# Variants of a minibinder against SsrA-binding protein

The surface covered by the binder consisted of several strands, their adjoining loops and parts of nearby helices on SsrA-binding protein from Pelotomaculum thermopropionicum. The binder was a 65-residue miniprotein that faced this surface mainly with its first helix and first strand.

Target sequence: MAVKVVTENRRARHEYHILETFEAGLALRGTEVKSLRAGKASLQDSFARVENGELLLYNMHISPYEQGNQFNHEPKRTRRLLMHKYEILRLMGKTREKGLALIPLKVYFKNGLAKIELALAKGKKIYDRREDIASRDARREIDRAIKERMRLH

Starting binder sequence: MMSLEDQFYDILYELMKELDKEAEEGDVEYFKESPDNLYGKIVYKVDGEERVKTLILKDGKLIVQ

Folding the sequences together gives this model.
């Protein structure tokens, strides 16, 4: 049983803390399947959300299939991920917590069927924002000290 | 309390998972025209023999072949 990885989202592991991973099916049109088999896809800047009970994948790029002509797919169309309904509802509950996101890590073929490894992840941006706040607080303290000295004179 | 559309997606996913155990190759096509008009087709091989599973939601009926 061979797994053939098409592409990975390597930046995701640098930008997020991975809390949990899941496998989802990827529902594709015929032209998309052909392009994906040719390795012509990108997960850069892609993410997933649960909306109205559906697990949706945004910003995944699958290049047009050259022989598809006018009946080709839109490269970045929103796509449905396949997972049991109860699992989708569980993810909906978990992503209500602030700072949690659903980020695709890789897309692959498992016995020829397209799958996505999806991560429940927490962004590292929260850490950067704490540093920004600390820097602003230090500047305010300096500014207050200067103003107090000027007022005394 | 699952809608027929929800049942369609669950069944399609289960078919994909079952094929993970036995298929050598596979191809899944999917089309949604509306919430009550969906089509899924899985073409796959087992021991060199091509097989097809078809899932259709239309006119309030969900048909699995």
């Amino acid at each position: 049983m061979a797994v053939k990885v098409v592409t990975e989202n390597r930046r995701a592991r640098h930008e997020y803390h991975i809390l949990e991973t899941f496998e989802a099916g990827l529902a594709l049109r015929g032209t998309e399947v052909k392009s994906l088999r040719a390795g012509k896809a990108s997960l850069q800047d892609s993410f997933a959300r649960v909306e109205n009970g559906e697990l949706l994948l945004y910003n995944m790029h699958i290049s047009p299939y050259e022989q598809g002509n006018q009946f080709n797919h839109e490269p970045k169309r929103t796509r449905r991920l396949l997972m049991h309904k109860y699992e989708i509802l569980r993810l909906m509950g978990k992503t209500r917590e602030k700072g949690l996101a659903l980020i695709p890590l890789k897309v692959y073929f498992k016995n020829g069927l397209a799958k996505i490894e999806l991560a429940l992840a927490k962004g590292k941006k929260i850490y950067d924002r704490r540093e920004d706040i600390a820097s602003r607080d230090a500047r305010r303290e300096i500014d207050r000290a200067i103003k107090e000295r000027m007022r005394l004179h | 309390m699952m809608s027929l559309e929800d049942q369609f997606y669950d069944i399609l996913y289960e078919l994909m998972k079952e094929l993970d155990k036995e298929a050598e190759e596979g191809d899944v096509e999917y089309f949604k025209e509306s919430p009550d008009n969906l089509y899924g087709k899985i073409v796959y091989k087992v021991d060199g023999e091509e097989r097809v599973k078809t899932l259709i939601l239309k006119d309030g009926k969900l048909i699995v072949q």

All structures and binding outcomes were computed from models of the complex, and none was measured. Each trial was compared with the template, the best design up to that point.

## Trial 1. D27Y

Binder Asp27, in the first strand, formed a salt bridge with target Arg37. The change examined was D27Y, and predicted binding improved greatly.

Tyr27 gave up the salt bridge and lay against target Arg29, Gly30 and Val33, while binder Met16 gained contacts with target Gly25 and Leu82. Covering nonpolar surface was probably worth more here than the charge pair. This variant became the template.

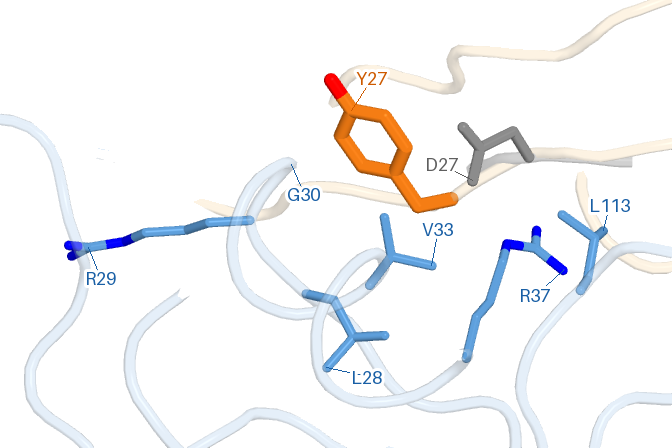
D27Y near target Arg29, Gly30, Val33 and Arg37, with the old side chain in gray, the new one in orange and target residues in blue. Throughout, dashed lines are the polar contacts of just the one model drawn; the discussion ignores those that don't recur across predictions.

## Trial 2. Y27E

Binder Tyr27 covered target Arg29, Gly30 and Val33. For the Y27E variant, predicted binding strength shrank sharply.

Glu27 kept only the Val33 contact. A carboxylate is costly to remove from water, which may explain why both acidic residues fared poorly on this patch despite the nearby arginines. Tyr27 was retained.

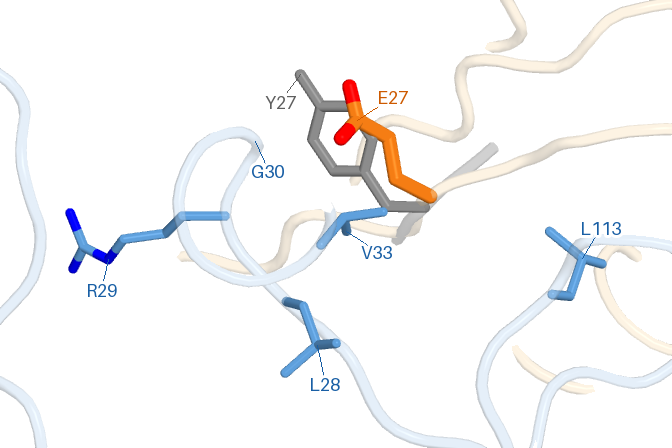
Y27E beside target Arg29, Gly30 and Val33.

## Trial 3. V28H

In the first strand, binder Val28 touched target Leu82 and shared a backbone hydrogen bond with target Leu28. The computed verdict on V28H was strongly destabilizing for binding.

His28 instead bonded to the backbone of target Leu26 and contacted Leu113 and Ala114. The larger, polar ring probably disturbed the backbone pairing that valine, a good strand former, had supported. The change was discarded.

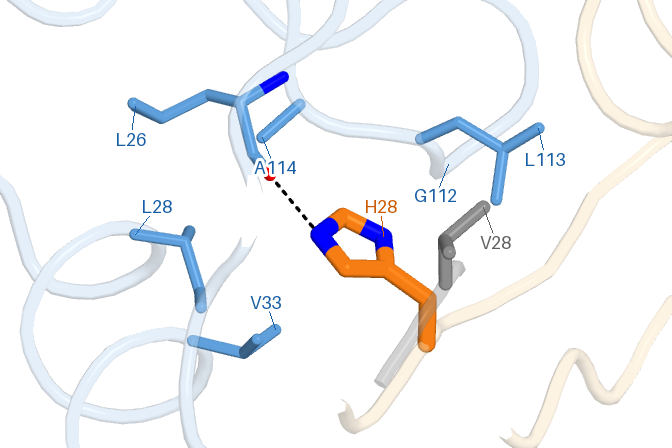
V28H near target Leu26, Leu28, Leu113 and Ala114, with the old binder overlaid on the new pose.

## Trial 4. Y27S

The ring of binder Tyr27 rested on target Arg29, Gly30 and Val33. Y27S was the change assessed, and modeled binding worsened.

Ser27 only grazed target Gly112 and Leu113. Serine was probably too small and polar to cover the patch, suggesting that tyrosine offered more than the absence of a negative charge. The template was kept.

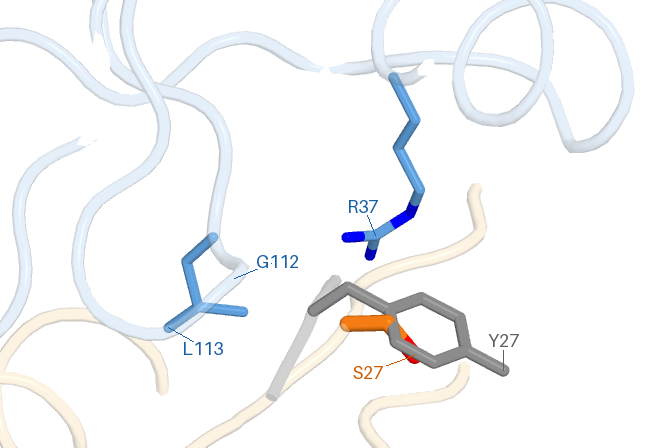
Y27S with target Arg37, Gly112 and Leu113, the old binder superimposed on the new pose.

## Trial 5. D6G

Binder Asp6, early in the first helix, lay against target Lys85 in a salt bridge. For the D6G variant, predicted binding strength persisted.

Gly6 hardly reached Lys85, and elsewhere binder Ala23 gained a backbone hydrogen bond with target Gly112. Either the salt bridge contributed little or other adjustments offset its loss. Asp6 stayed in the template.

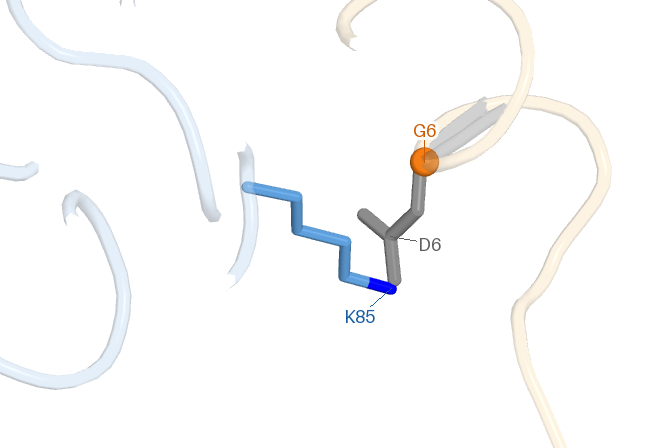
D6G beside target Lys85, with the old binder overlaid on the new pose.

## Trial 6. E29I

Binder Glu29, in the first strand, leaned on target Arg29. E29I was predicted to be strongly destabilizing for binding.

Ile29 made only marginal contact with target Leu28. Binder Tyr27 lost target Arg29 and Gly30, and binder Val28 traded target Leu82 for Ala27, so the penalty may have come from a shift of the strand. The change was not kept.

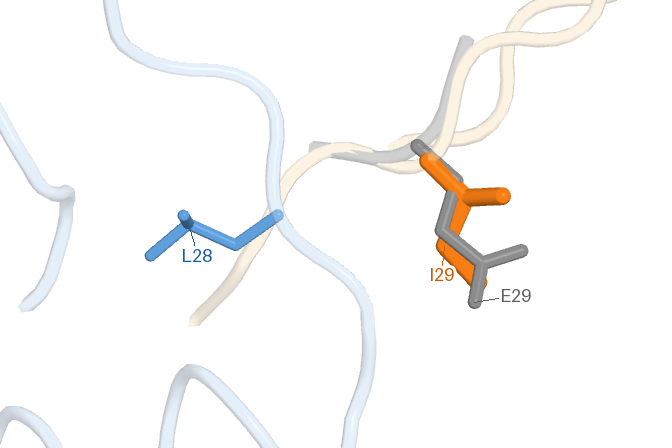
E29I near target Leu28, with the old binder superimposed on the new pose.

## Trial 7. E14D

In the template, Glu14 of the binder helix only brushed target His84. The change examined was E14D, and computed binding improved greatly.

Asp14 sat against His84 and hydrogen-bonded to it. Farther along the helix, binder Asp20 gained hydrogen bonds to the backbone of target Gly112 and Leu113. The shorter, less flexible side chain probably met the histidine at a better distance and let the helix settle. E14D was carried forward.

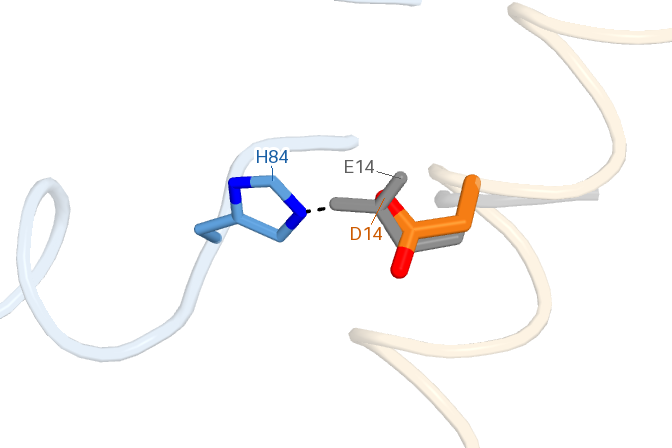
E14D beside target His84.

## Trial 8. D20H+G26F

Binder Asp20 hydrogen-bonded to the target loop from Asn111 to Leu113 and formed a salt bridge with Lys115, while binder Gly26 shared a backbone bond with target Gly112. For the D20H+G26F variant, expected binding strength shrank.

Both new residues touched target Leu113, and His20 bonded to the Asn111 backbone, but the salt bridge and the Gly112 bonds were gone. Lost charge or added bulk could have been responsible, as the changes were not separated. Neither was kept.

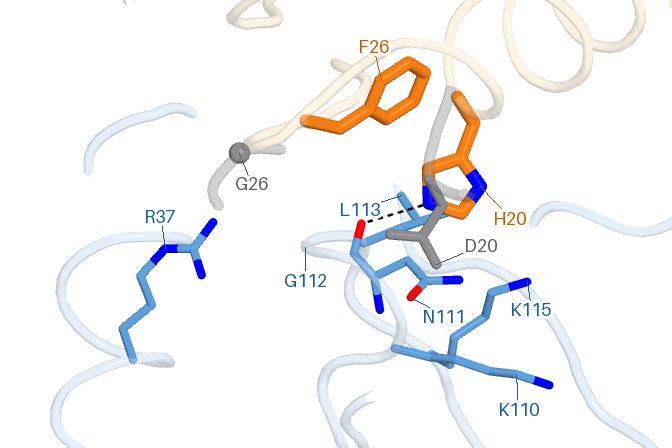
D20H+G26F near target Asn111, Gly112, Leu113 and Lys115.

## Trial 9. F31E

Binder Phe31, in the first strand, had no consistent contact with the target. The computed verdict on F31E was neutral for binding.

Glu31 formed a salt bridge with target Arg29. Water competes for surface charges, which may explain why this pair brought no clear gain. The template was unchanged.

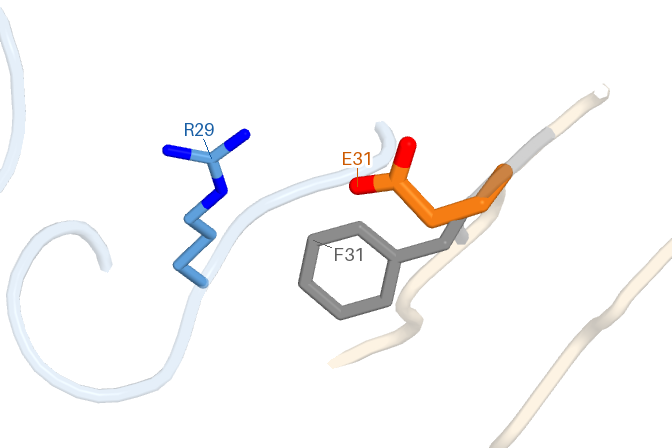
F31E beside target Arg29.

## Trial 10. Y9R+F31E

Tyr9 of the binder helix hydrogen-bonded to target Arg80, and binder Phe31 lacked a regular partner. Y9R+F31E was the combination assessed, and predicted binding improved.

Arg9 bonded to the backbone of target Gly53 and lay against Ile88, despite the like charge of nearby Lys85. Glu31 again paired with target Arg29. Because F31E alone had been neutral, the gain probably came from arginine's reach and hydrogen bonding, although cooperation between the changes was not excluded. Both entered the template.

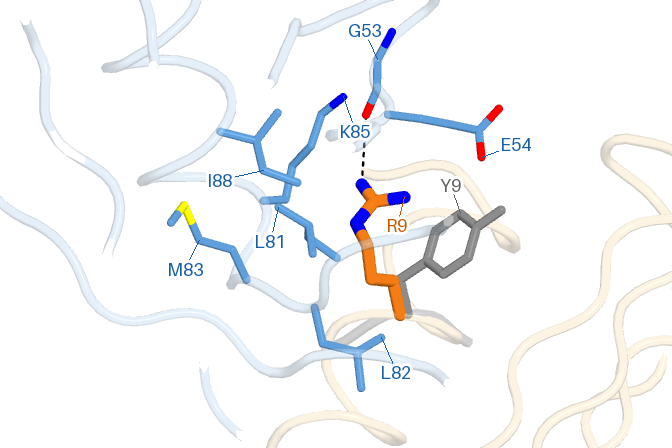
Y9R near target Gly53, Lys85 and Ile88.

## Trial 11. R9Q+D20E

Binder Arg9 engaged target Gly53 and Ile88, and binder Asp20 held target Asn111 to Leu113 and Lys115. For the R9Q+D20E variant, modeled binding strength declined.

Gln9 scarcely reached the target. Glu20 kept the Leu113 contact and the Lys115 salt bridge but lost the loop hydrogen bonds. Glutamine may have been too short, or glutamate too long, and the trial could not tell these apart. The template was retained.

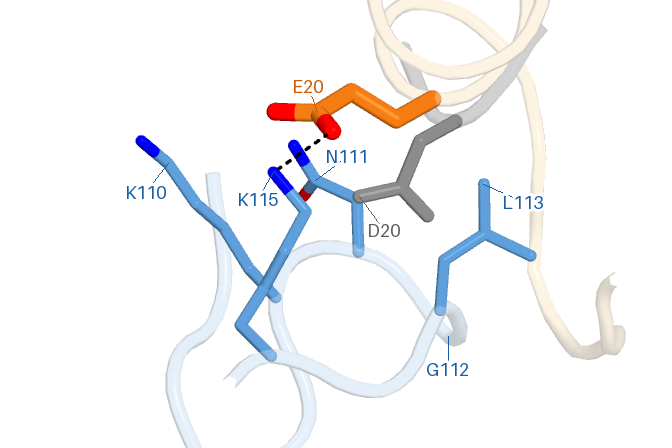
D20E near target Asn111, Gly112, Leu113 and Lys115.

## Trial 12. D14N

Binder Asp14 contacted and hydrogen-bonded to target His84. D14N was predicted to be neutral for binding.

Asn14 preserved both interactions. Together with the poorer showing of glutamate, this suggested that length and hydrogen bonding mattered more here than charge. Asp14 stayed.

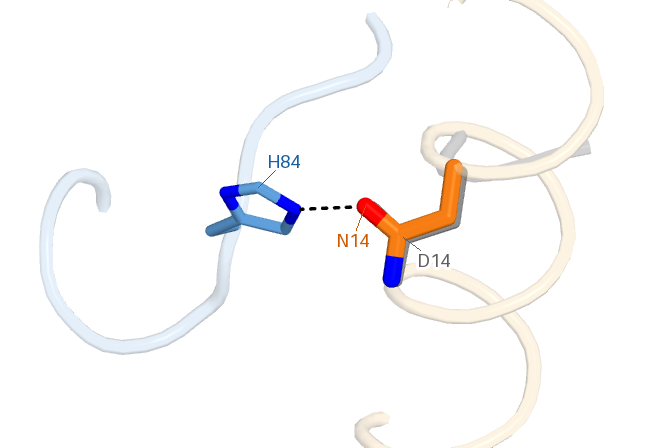
D14N beside target His84.

## Trial 13. Y27V

Binder Tyr27 still lay across target Arg29, Gly30 and Val33. The change examined was Y27V, and predicted binding held.

Val27 contacted target Leu28 and Val33. An aromatic ring thus appeared unnecessary: tyrosine and valine both offered nonpolar surface that aspartate, glutamate and serine largely lacked. The template kept Tyr27.

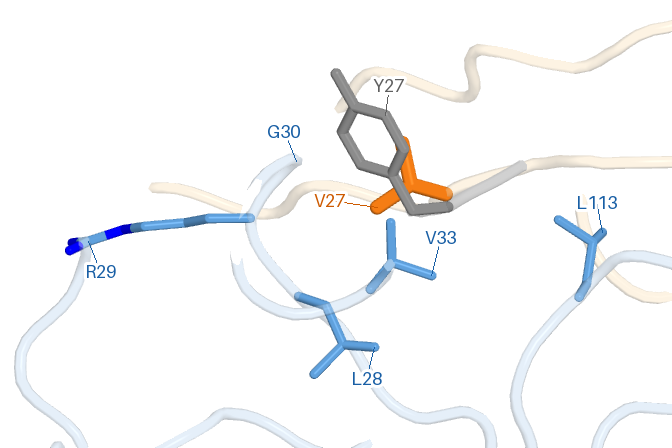
Y27V near target Leu28, Arg29, Gly30 and Val33.

## Trial 14. E24D

Binder Glu24, at the beginning of the first strand, only skimmed target Asn111 and Gly112. For the E24D variant, computed binding strength persisted.

Asp24 was equally peripheral, so shortening the side chain probably had little to disturb. The change was not adopted.

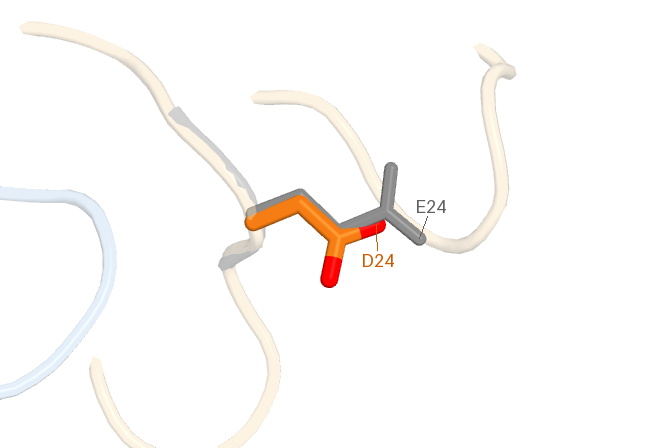
E24D, with no target residue near enough to be drawn.

## Trial 15. D20W+A23S

Binder Asp20 bonded to target Asn111 through Leu113 and to Lys115, while Ala23, in a binder loop, shared a backbone bond with target Gly112. The modeled verdict on D20W+A23S was strongly destabilizing for binding.

Trp20 lay along the target loop and bonded to the Asn111 backbone, but lost the salt bridge and the hydrogen bonds to Gly112 and Leu113. Ser23 had no lasting contact. Bulk apparently did not replace the polar network, although neither change could be blamed alone. Both were discarded.

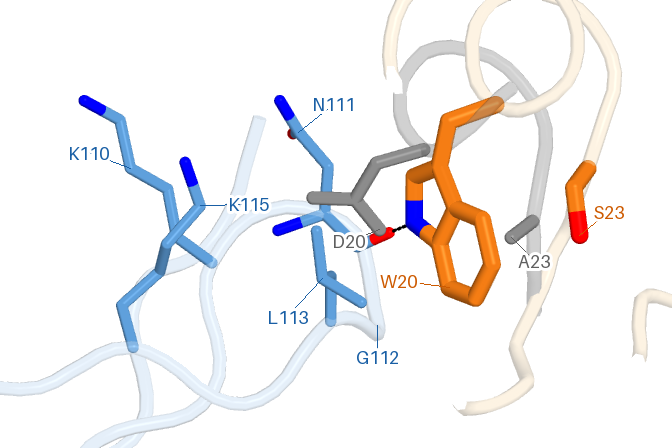
D20W+A23S near target Asn111, Gly112, Leu113 and Lys115.

## Trial 16. E31D

Binder Glu31 formed a salt bridge with target Arg29. E31D was the change assessed, and expected binding held.

Asp31 made the same bridge. Since phenylalanine and glutamate had also ranked alike, the position appeared permissive. Glu31 was retained.

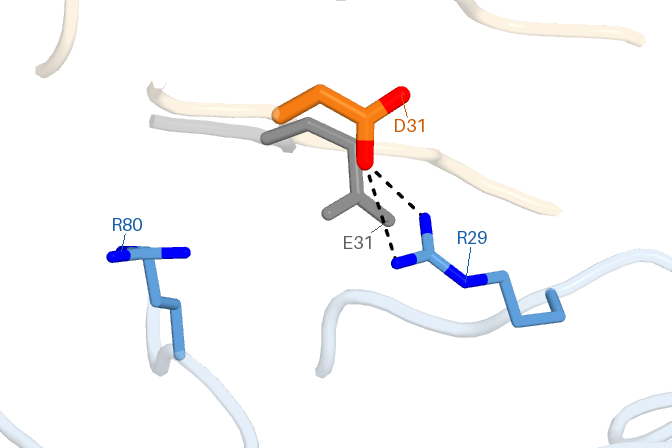
E31D with target Arg29 and Arg80.

## Trial 17. K32R

Binder Lys32, in the first strand, touched target Glu54 and Arg80 and formed a salt bridge with the former. For the K32R variant, predicted binding strength was maintained.

Arg32 kept the bridge, though it sat near the like charge of target Arg80. Either basic residue seemed able to pair with Glu54. The template was unchanged.

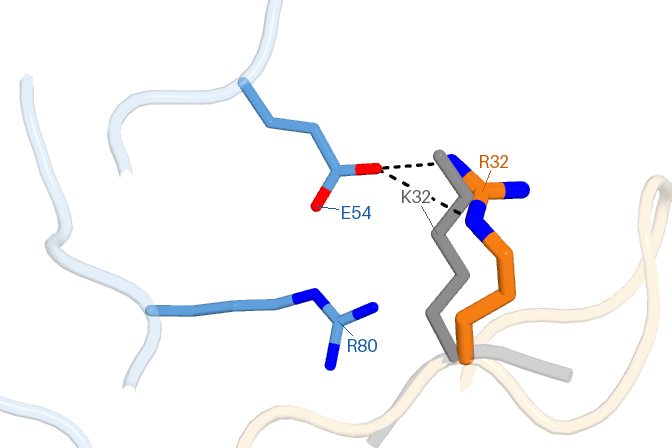
K32R near target Glu54 and Arg80.

## Trial 18. L12W

Leu12 of the binder helix rested against target Leu82. L12W was computed to be strongly destabilizing for binding.

Trp12 still touched Leu82. Binder Tyr13 lost its contact with target Ala24, but that had also happened in neutral trials, so the contacts did not explain the result. Crowding by the larger ring was one possibility. Leu12 was kept.

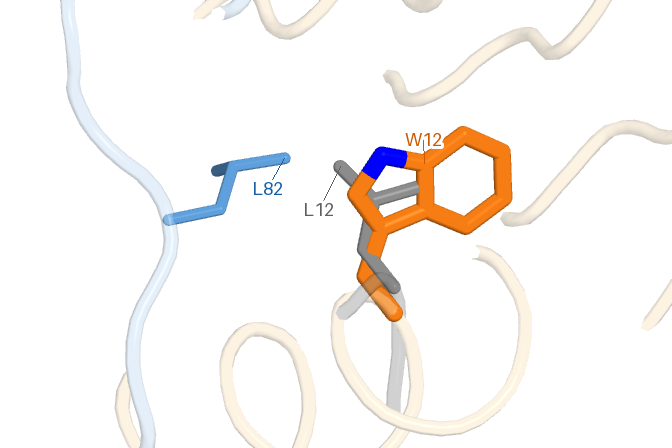
L12W beside target Leu82.

## Final design and preferences of the target

The best design was the template from trial 10, which carried Y9R+E14D+D27Y+F31E. Its predicted binding was far better than that of the start, and its interface was modeled with confidence.

Final binder sequence: MMSLEDQFRDILYDLMKELDKEAEEGYVEYEKESPDNLYGKIVYKVDGEERVKTLILKDGKLIVQ

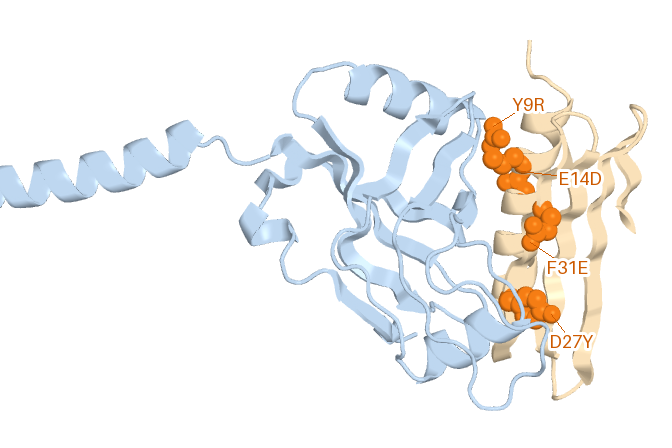
The final complex, with the target in pale blue, the binder in pale orange and the side chains that differ from the start as orange spheres.

Along the binder's first strand, the predictions favored nonpolar surface at position 27, either tyrosine or valine, against target Val33. They also favored keeping binder Val28, whose backbone paired with target Leu28, and binder Glu29. Lysine or arginine served at position 32 opposite target Glu54.

Along the helix, they favored a short hydrogen-bonding residue, aspartate or asparagine, at position 14 beside target His84, and probably arginine at position 9, reaching target Gly53 and Ile88. Binder Leu12 suited target Leu82, while binder Tyr13 and Met16 supplied neighboring nonpolar contacts but were never varied. Binder Asp20 appeared well matched to the backbone of target Gly112 and Leu113 and the charge of Lys115, although it was only replaced alongside other changes.

Binder positions 6, 24 and 31 tolerated the changes tried, and gaining or losing a peripheral salt bridge was a poor guide to the outcome. The predictions argued against acidic or small polar residues at 27, histidine at 28, isoleucine at 29, tryptophan at 12, the longer glutamate at 14, and combinations that broke the hydrogen bonds to the target loop around Gly112.